The starting design is a 72-residue minibinder against a phage tail assembly protein from Nitratidesulfovibrio. Every structure and binding effect described here is computed, not measured.

Target sequence: MEPKILKLKHPVGSGETAITELEFKGPLKGKHMKGVPAYGSLICMEHILMVGGRLCNQPPSVMNELQAEDMQAAIAITSGFLEGGPTIGQPPSE

Starting binder: GKPVTFQDIIAVMARAYAILRENGASKAMSDLNDPNPVPLDIEKVKDPEARAELERLKRMLKRMIKQYIRQQ

Backbone model:
């Protein structure tokens, strides 16, 4: 899957070190799922955001400071990587 | 009706999660195989407008998951 870039509407931090975009790089690997339950049909938003941070190499301190619109977008992007992965376990049904 | 997708469910859950986070709560879970329960941690949210919106989203998620299951 190609990398996905999210340009933040509300950058995290300020000045030269502000984070203005997140680059989500696949494929989804075991290291991204460490400590995240990967069973069945359960969906947990905190866990999806955590996986998202790992896919874009950003710590929880950054991901937890995303404003609502950006956080929702990050979760949406992350869910795209998860759709065929172990947490959801099954390909989408047709 | 139009099919309910996984992404549709995620979008509603993400909105609920943002409201929960703004109100000092964080638990937002759903089971794609079971429309009951939908554990959004509404009980910790004191703001009545936020509680009302979360209850609306919870009802919406229940309907969406029922439809999603029927499509399987």
């Amino acid at each position: 899957m190609e990398p996905k870039i999210l340009k933040l509407k509300h950058p995290v931090g300020s000045g030269e070190t502000a984070i203005t975009e997140l680059e989500f790089k696949g494929p989804l690997k075991g290291k991204h799922m460490k400590g995240v339950p990967a069973y069945g049909s359960l969906i947990c938003m905190e866990h999806i955001l955590m996986v998202g941070g790992r896919l874009c190499n950003q710590p929880p301190s950054v991901m937890n400071e995303l404003q609502a619109e950006d956080m929702q977008a990050a979760i949406a992007i992350t869910s795209g990587f998860l759709e065929g992965g172990p947490t959801i376990g099954q390909p989408p049904s047709e | 009706g139009k099919p309910v997708t996984f992404q549709d469910i995620i979008a509603v859950m993400a909105r609920a999660y943002a409201i929960l986070r703004e109100n000092g709560a964080s638990k937002a879970m759903s089971d794609l195989n079971d429309p009951n329960p939908v554990p959004l941690d509404i009980e910790k949210v004191k703001d009545p407008e936020a509680r009302a919106e979360l209850e609306r989203l919870k009802r919406m998620l229940k309907r969406m998951i029922k439809q999603y299951i029927r499509q399987q």

The binder's first helix lies across the target. Its Phe6, Gln7 and Ile10 gather around target Ser79, while Met13, Ala14, Tyr17 and Ala18 cover a largely nonpolar surface that includes target Ile43, Met45, Ala68, Met71 and Ile75. Alongside, binder residues 28 to 33 follow a short target strand, forming backbone hydrogen bonds to Ser41, Ile43 and Met45. Each variant is made from, and compared with, the best design so far, called the reference.

## Variant 1: position 30

The mutation is serine 30 to isoleucine, in the binder's strand. Ser30 pairs with target Ile43 through the backbone. Modeling suggests that the binder gains affinity, and this variant becomes the reference.

Ile30 keeps the hydrogen bond and also packs against target Ile43, which binder Met13 no longer touches. Adding nonpolar contact to an existing backbone pairing probably accounts for the gain.

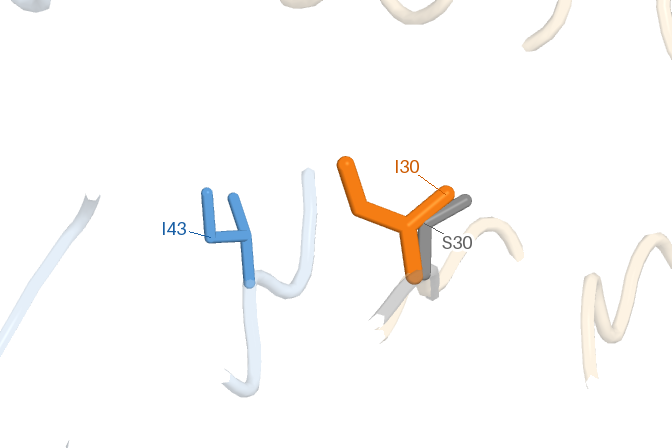
Serine 30 (old side chain, gray) to isoleucine (new side chain, orange), beside target Ile43 (blue). Only one of the repeated predictions is pictured each time, with dashes for its possible hydrogen bonds; the description keeps to bonds found in a majority of the models.

## Variant 2: position 33

Asparagine 33 changes to serine in the loop after the strand. Asn33 both hydrogen-bonds to target Ser41 and rests against it. In the prediction, the mutation appears to compromise binding.

Ser33 retains the hydrogen bond but loses the packing, so the extra reach of asparagine seems useful.

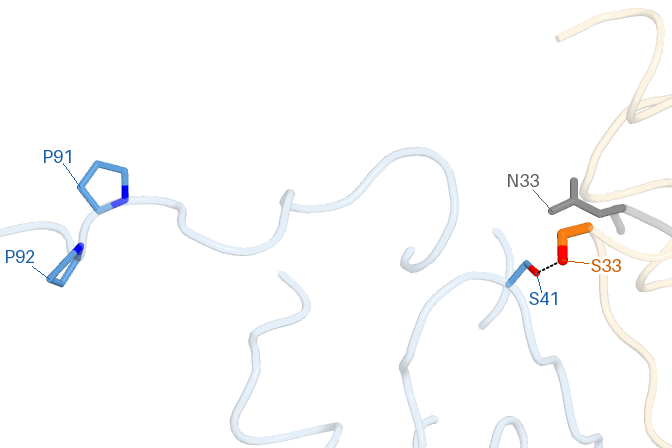
Asparagine 33 to serine, with target Ser41, Pro91 and Pro92.

## Variant 3: position 10

Isoleucine 10, which touches target Ile43 and Ser79 from the first helix, changes to proline. The mutation is a large predicted loss for binding.

The variant cannot be placed reliably on the target, so its contacts are unknown. Proline lacks the amide hydrogen needed within a helix and probably distorts this one.

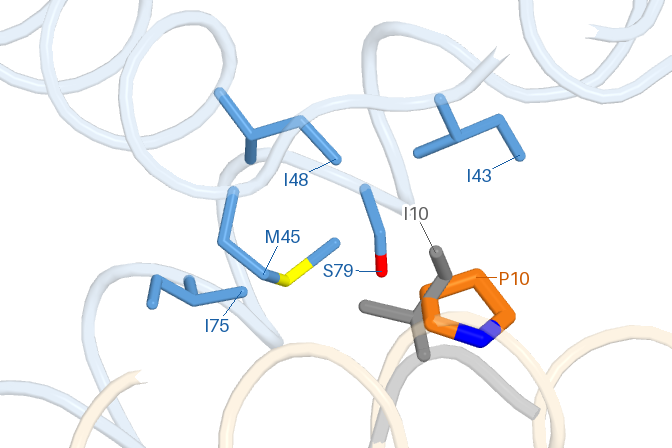
Isoleucine 10 to proline, overlaid on the earlier design's pose, with target Ile43, Met45, Ile48, Ile75 and Ser79.

## Variant 4: positions 21 and 68

This variant combines arginine 21 to glutamate with tyrosine 68 to leucine. Arg21, in the first helix, lies against target Asn64 and Met71 and hydrogen-bonds to the Asn64 backbone. Tyr68, in the second helix, bonds to the backbone of target Gly89. After these mutations, the binder is expected to bind more loosely.

Neither new residue holds a lasting contact with the target. Both mutations remove a hydrogen-bond donor, and either could be responsible.

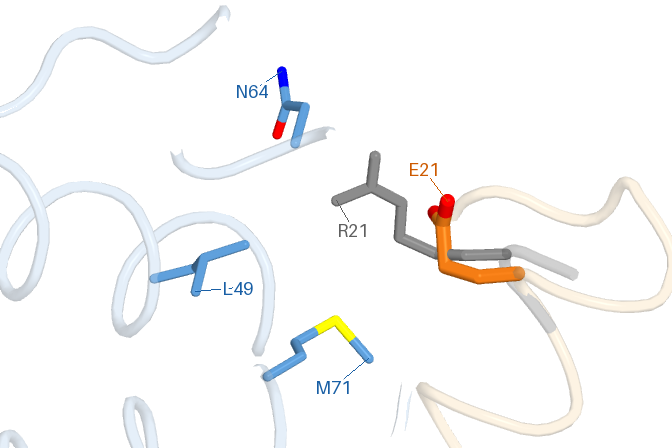
Arginine 21 to glutamate, with target Leu49, Asn64 and Met71.

## Variant 5: position 30

Isoleucine 30, which meets target Ile43 through backbone and side chain, changes to tyrosine. According to the prediction, this variant binds far worse than the reference.

Tyr30 keeps those contacts and also reaches target Met45, so lost contacts do not explain the result. The large ring may be awkward to accommodate here.

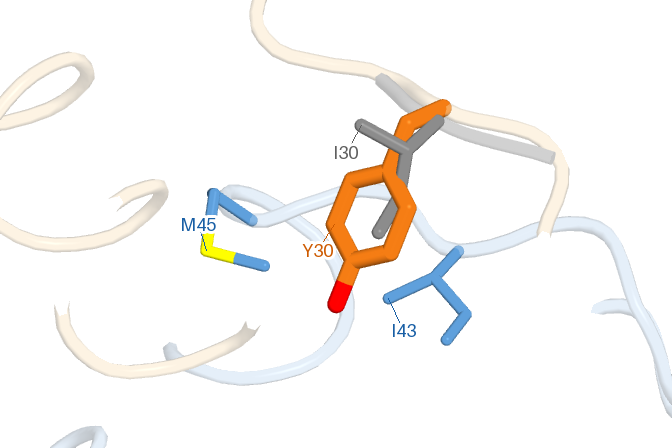
Isoleucine 30 to tyrosine, with target Ile43 and Met45.

## Variant 6: position 28

Alanine 28 changes to leucine just before the strand. Ala28 sits against target Met45 and shares a backbone hydrogen bond with it. My read of the model: probably a loss in affinity.

Leu28 makes the same contacts, while binder Met13 now touches target Ile43 and binder Arg15 touches target Gln72. The added bulk may shift how the binder sits.

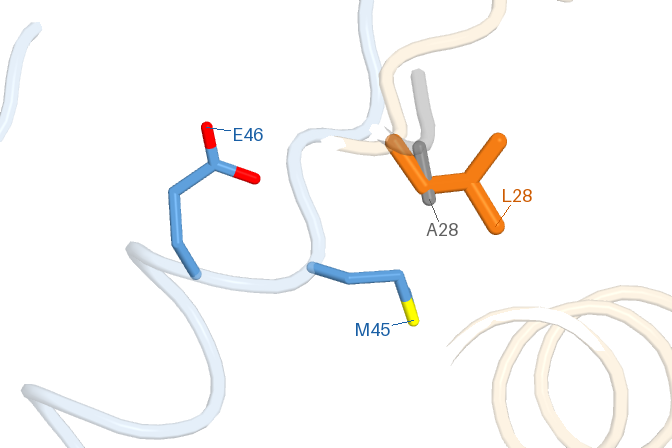
Alanine 28 to leucine, with target Met45 and Glu46.

## Variant 7: position 29

Methionine 29, a strand residue resting on target Cys44, changes to isoleucine. Modeling suggests that the binder retains about the same affinity.

Ile29 also touches target Cys44, and either nonpolar side chain seems adequate. The reference keeps methionine.

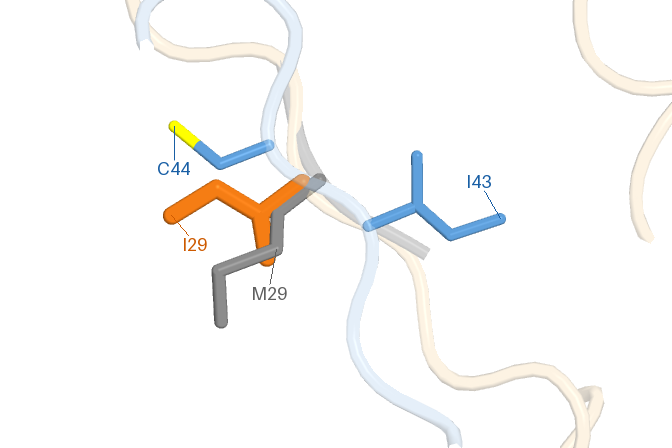
Methionine 29 to isoleucine, with target Ile43 and Cys44.

## Variant 8: position 21

Arginine 21 changes to glutamine, replacing the side chain that reaches target Asn64 and Met71. In the prediction, this appears to weaken binding.

Gln21 finds no stable partner on the target, and binder Gln7 loses a hydrogen bond to target Glu83. Glutamine can donate hydrogen bonds too, so arginine's length or positive charge probably matters.

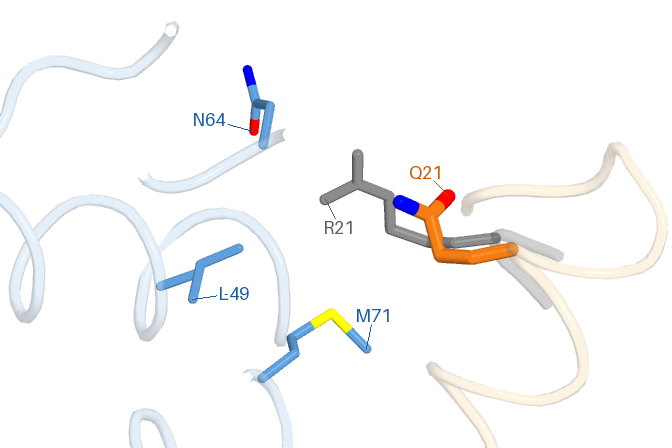
Arginine 21 to glutamine, with target Leu49, Asn64 and Met71.

## Variant 9: positions 14 and 28

Alanine 14 changes to isoleucine and alanine 28 to valine. Ala14 faces target Gln72 and Ile75 from the helix, and Ala28 pairs with target Met45. Together the mutations are a large computed loss for binding.

Both positions keep their partners, and Ile14 adds target Ala76. Binder Met13 gains target Ile43, but binder Ala18 leaves target Ala68. Branched side chains may prop apart closely fitting surfaces, though the two effects cannot be separated.

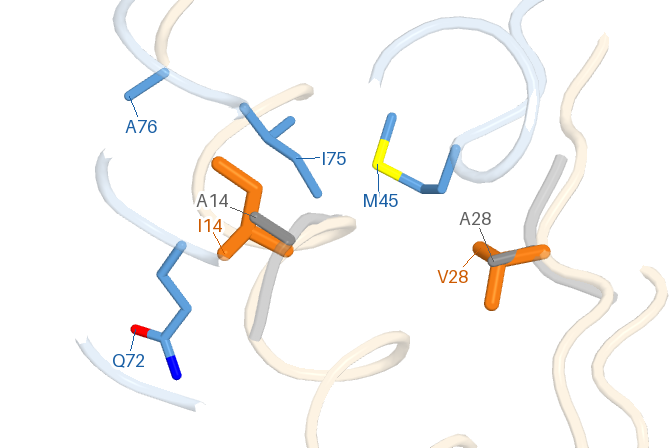
Alanine 14 to isoleucine and alanine 28 to valine, with target Met45, Gln72, Ile75 and Ala76.

## Variant 10: position 13

Methionine 13, which contacts target Met45 from the helix, changes to phenylalanine. After the mutation, the modeled binder likely binds more loosely.

Phe13 touches target Ile43 as well as Met45, and binder Gln7 and Ile10 gain packing against target Ser79 and Met45, respectively. These contacts do not explain the loss, although flexible methionine may fit better than a rigid ring.

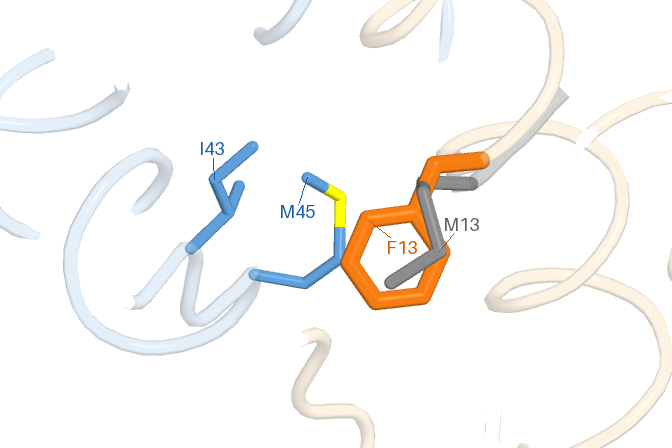
Methionine 13 to phenylalanine, with target Ile43 and Met45.

## Variant 11: positions 7 and 18

Glutamine 7 changes to lysine and alanine 18 to threonine, both in the first helix. In the reference, Gln7 hydrogen-bonds to target Glu83, and Ala18 touches target Ala68 and Gln72. According to the prediction, this variant binds better than the reference, and both mutations carry forward.

Lys7 lies along target Ser79, Gly80 and Glu83, where its positive charge may complement the glutamate. Thr18 keeps alanine's contacts, adds target Met71 and hydrogen-bonds to target Gln72. Binder Phe6 also gains target Leu82. Either mutation, or both, could supply the benefit.

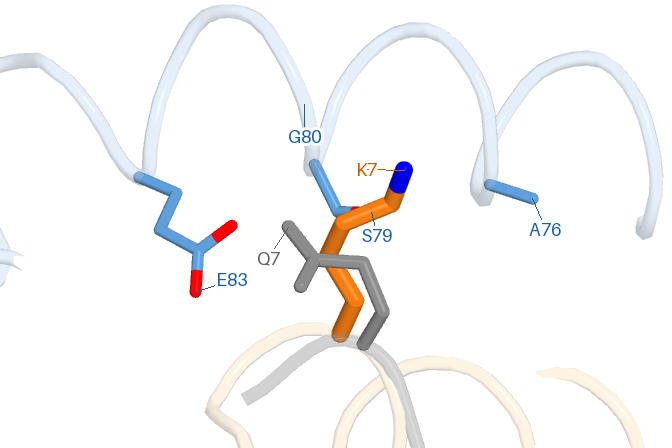
Glutamine 7 to lysine, with target Ala76, Ser79, Gly80 and Glu83.

## Variant 12: positions 32 and 33

In the loop, leucine 32 changes to valine and asparagine 33 to glutamate. Both original residues touch target Ser41, with Leu32 also bonding to its backbone and reaching target Ile43. My read of the prediction: probably a large loss in affinity.

These contacts persist, and binder Asp31 gains target Leu42. Farther away, binder Phe6 loses target Leu82, and binder Lys7 loses target Ser79 and Glu83. The altered loop may unsettle the helix, but neither mutation is isolated.

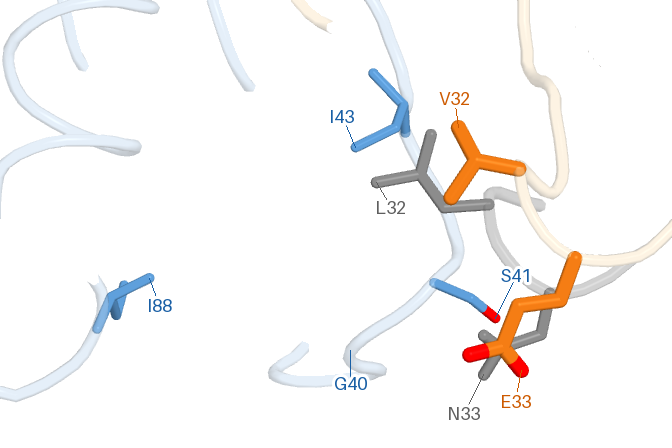
Leucine 32 to valine and asparagine 33 to glutamate, with target Gly40, Ser41, Ile43 and Ile88.

## Variant 13: position 17

Tyrosine 17, a helix residue covering target Met45, Met71 and Ile75, changes to glutamate. Modeling suggests that the binder loses a great deal of affinity.

Glu17 reaches only target Met45, and binder Arg21 loses its bond to the backbone of target Asn64. A carboxylate is probably a poor substitute for a ring on this nonpolar patch, especially near target Glu46.

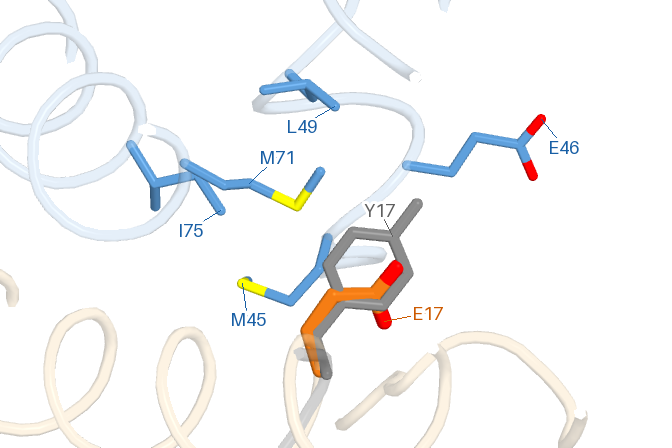
Tyrosine 17 to glutamate, with target Met45, Glu46, Leu49, Met71 and Ile75.

## Variant 14: position 18

Threonine 18 changes to phenylalanine. Thr18 sits among target Ala68, Met71 and Gln72, hydrogen-bonding to the last. In the model, the mutation appears to compromise binding severely.

Phe18 touches target Gln67 and Ala68, without the hydrogen bond. Binder Phe6 and Lys7 lose contacts, while binder Arg21 and Asp31 gain some. The ring seems too large for the space threonine occupies.

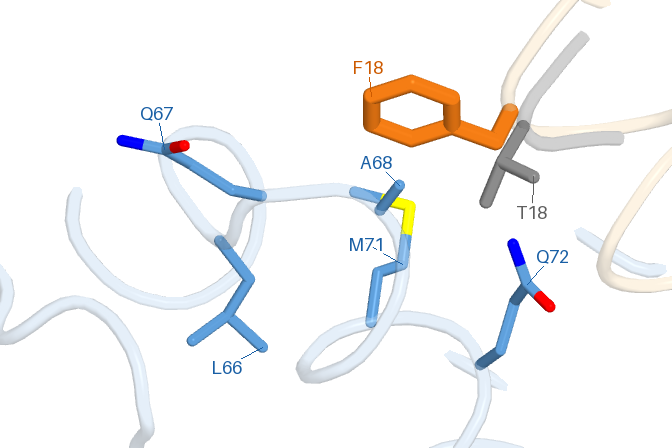
Threonine 18 to phenylalanine, with target Leu66, Gln67, Ala68, Met71 and Gln72.

## Variant 15: positions 7 and 31

Lysine 7 changes to leucine and aspartate 31 to lysine. Lys7 contacts target Ser79, Gly80 and Glu83, while Asp31, in the strand, hydrogen-bonds to target Ser41. The pair is a large predicted loss for binding.

Leu7 loses target Gly80, Lys31 only grazes target Ser41 and Leu42, and binder Phe6 leaves target Leu82. Losing the charge at position 7, the hydrogen bond at position 31, or both may explain the drop.

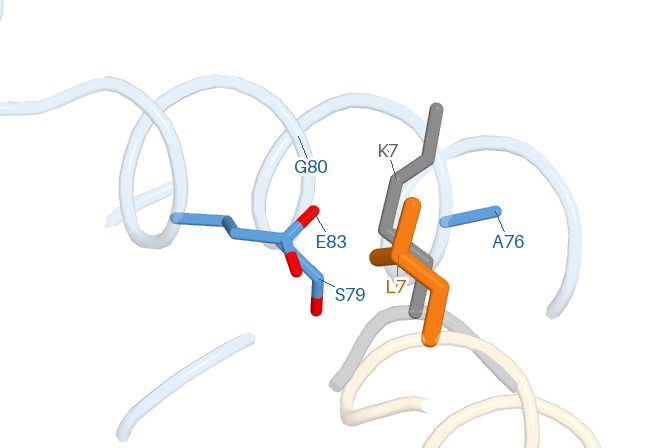
Lysine 7 to leucine, with target Ala76, Ser79, Gly80 and Glu83.

## Variant 16: positions 10 and 31

Isoleucine 10 changes to methionine and aspartate 31 to leucine. Here Ile10 touches target Ser79, and Asp31 bonds to target Ser41. After these mutations, the binder is expected to bind less tightly.

Met10 spreads across target Ile43, Met45, Ile48 and Ser79, while Leu31 trades the hydrogen bond for contact with target Leu42. Binder Phe6 and Lys7 lose some packing. Those losses may outweigh the new nonpolar contacts, but neither mutation can be blamed alone.

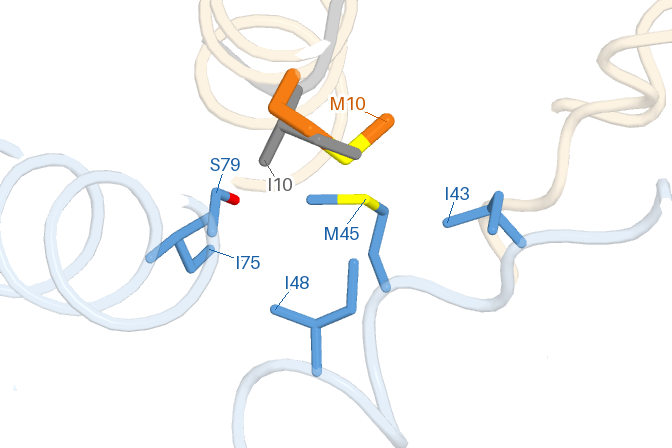
Isoleucine 10 to methionine, with target Ile43, Met45, Ile48, Ile75 and Ser79.

## Variant 17: position 37

Proline 37, a loop residue with no consistent target contact, changes to phenylalanine. According to the prediction, this variant binds better than the reference, which it replaces.

Phe37 rests against target Leu42. The ring probably extends the interface by covering nonpolar surface at its edge.

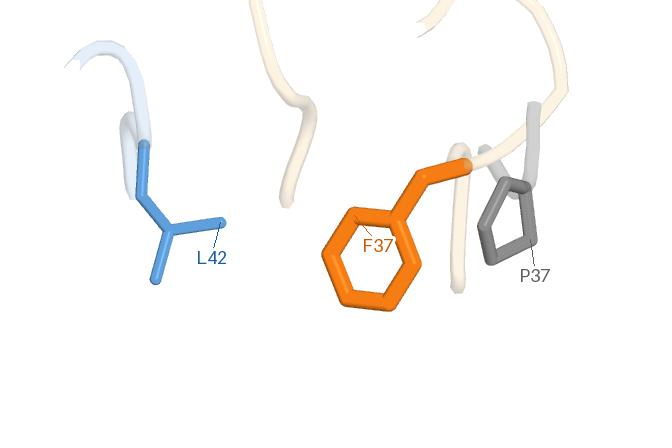
Proline 37 to phenylalanine, with target Leu42.

## Variant 18: position 30

Isoleucine 30, the strand partner of target Ile43, changes to leucine. My read of the model: probably no real difference in affinity.

Leu30 preserves both the backbone bond and the packing, suggesting that size and nonpolar character matter more than where the side chain branches. The reference keeps isoleucine.

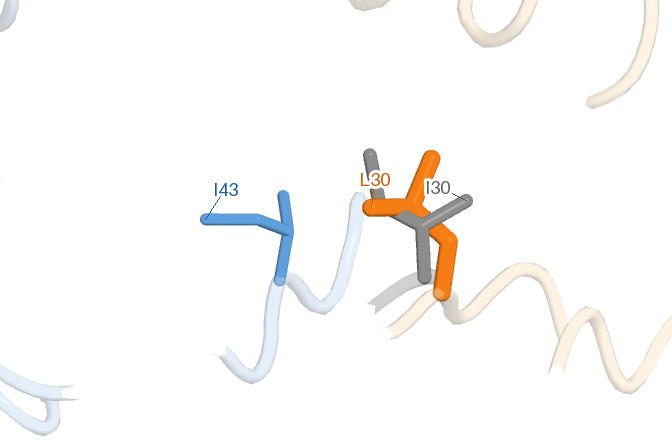
Isoleucine 30 to leucine, with target Ile43.

## The final design

The best design is variant 17, predicted to bind far better than the start, with a confidently modeled interface. It carries glutamine 7 to lysine, alanine 18 to threonine, serine 30 to isoleucine and proline 37 to phenylalanine.

Final binder: GKPVTFKDIIAVMARAYTILRENGASKAMIDLNDPNFVPLDIEKVKDPEARAELERLKRMLKRMIKQYIRQQ

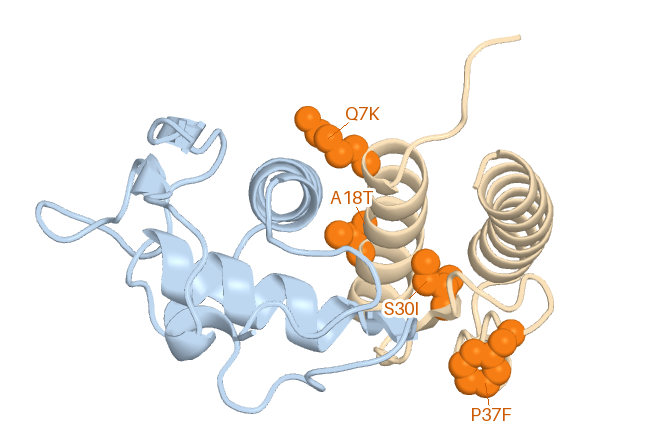
The final complex, with the target pale blue, the binder pale orange and the side chains that differ from the start as orange spheres.

## What this target wants

The predictions favor a binder helix that presents Phe6, Ile10, Met13 and Tyr17 to the surface around target Ile43, Met45, Met71 and Ser79. Polar side chains flank this core: Arg21 reaches target Asn64, while Lys7 and Thr18, favored as a pair, meet target Glu83 and Gln72, respectively.

Along the target strand, they favor backbone pairing from binder positions 28, 30 and 32, with alanine at 28, methionine or isoleucine at 29, and isoleucine or leucine at 30. Binder Asp31 and Asn33 supply hydrogen bonds to target Ser41, and binder Phe37 covers target Leu42.

The predictions argue against proline at binder position 10, glutamate at 17, shorter side chains at 21 or 33, added bulk at 28, and aromatic rings at 13, 18 or 30. Replacing binder Ala14, Asp31 or Leu32 also looks risky, though that evidence comes only from paired mutations. Extra contacts alone are a poor guide: the models favor modest side chains where the fit is already close, and an added ring at the edge of the interface.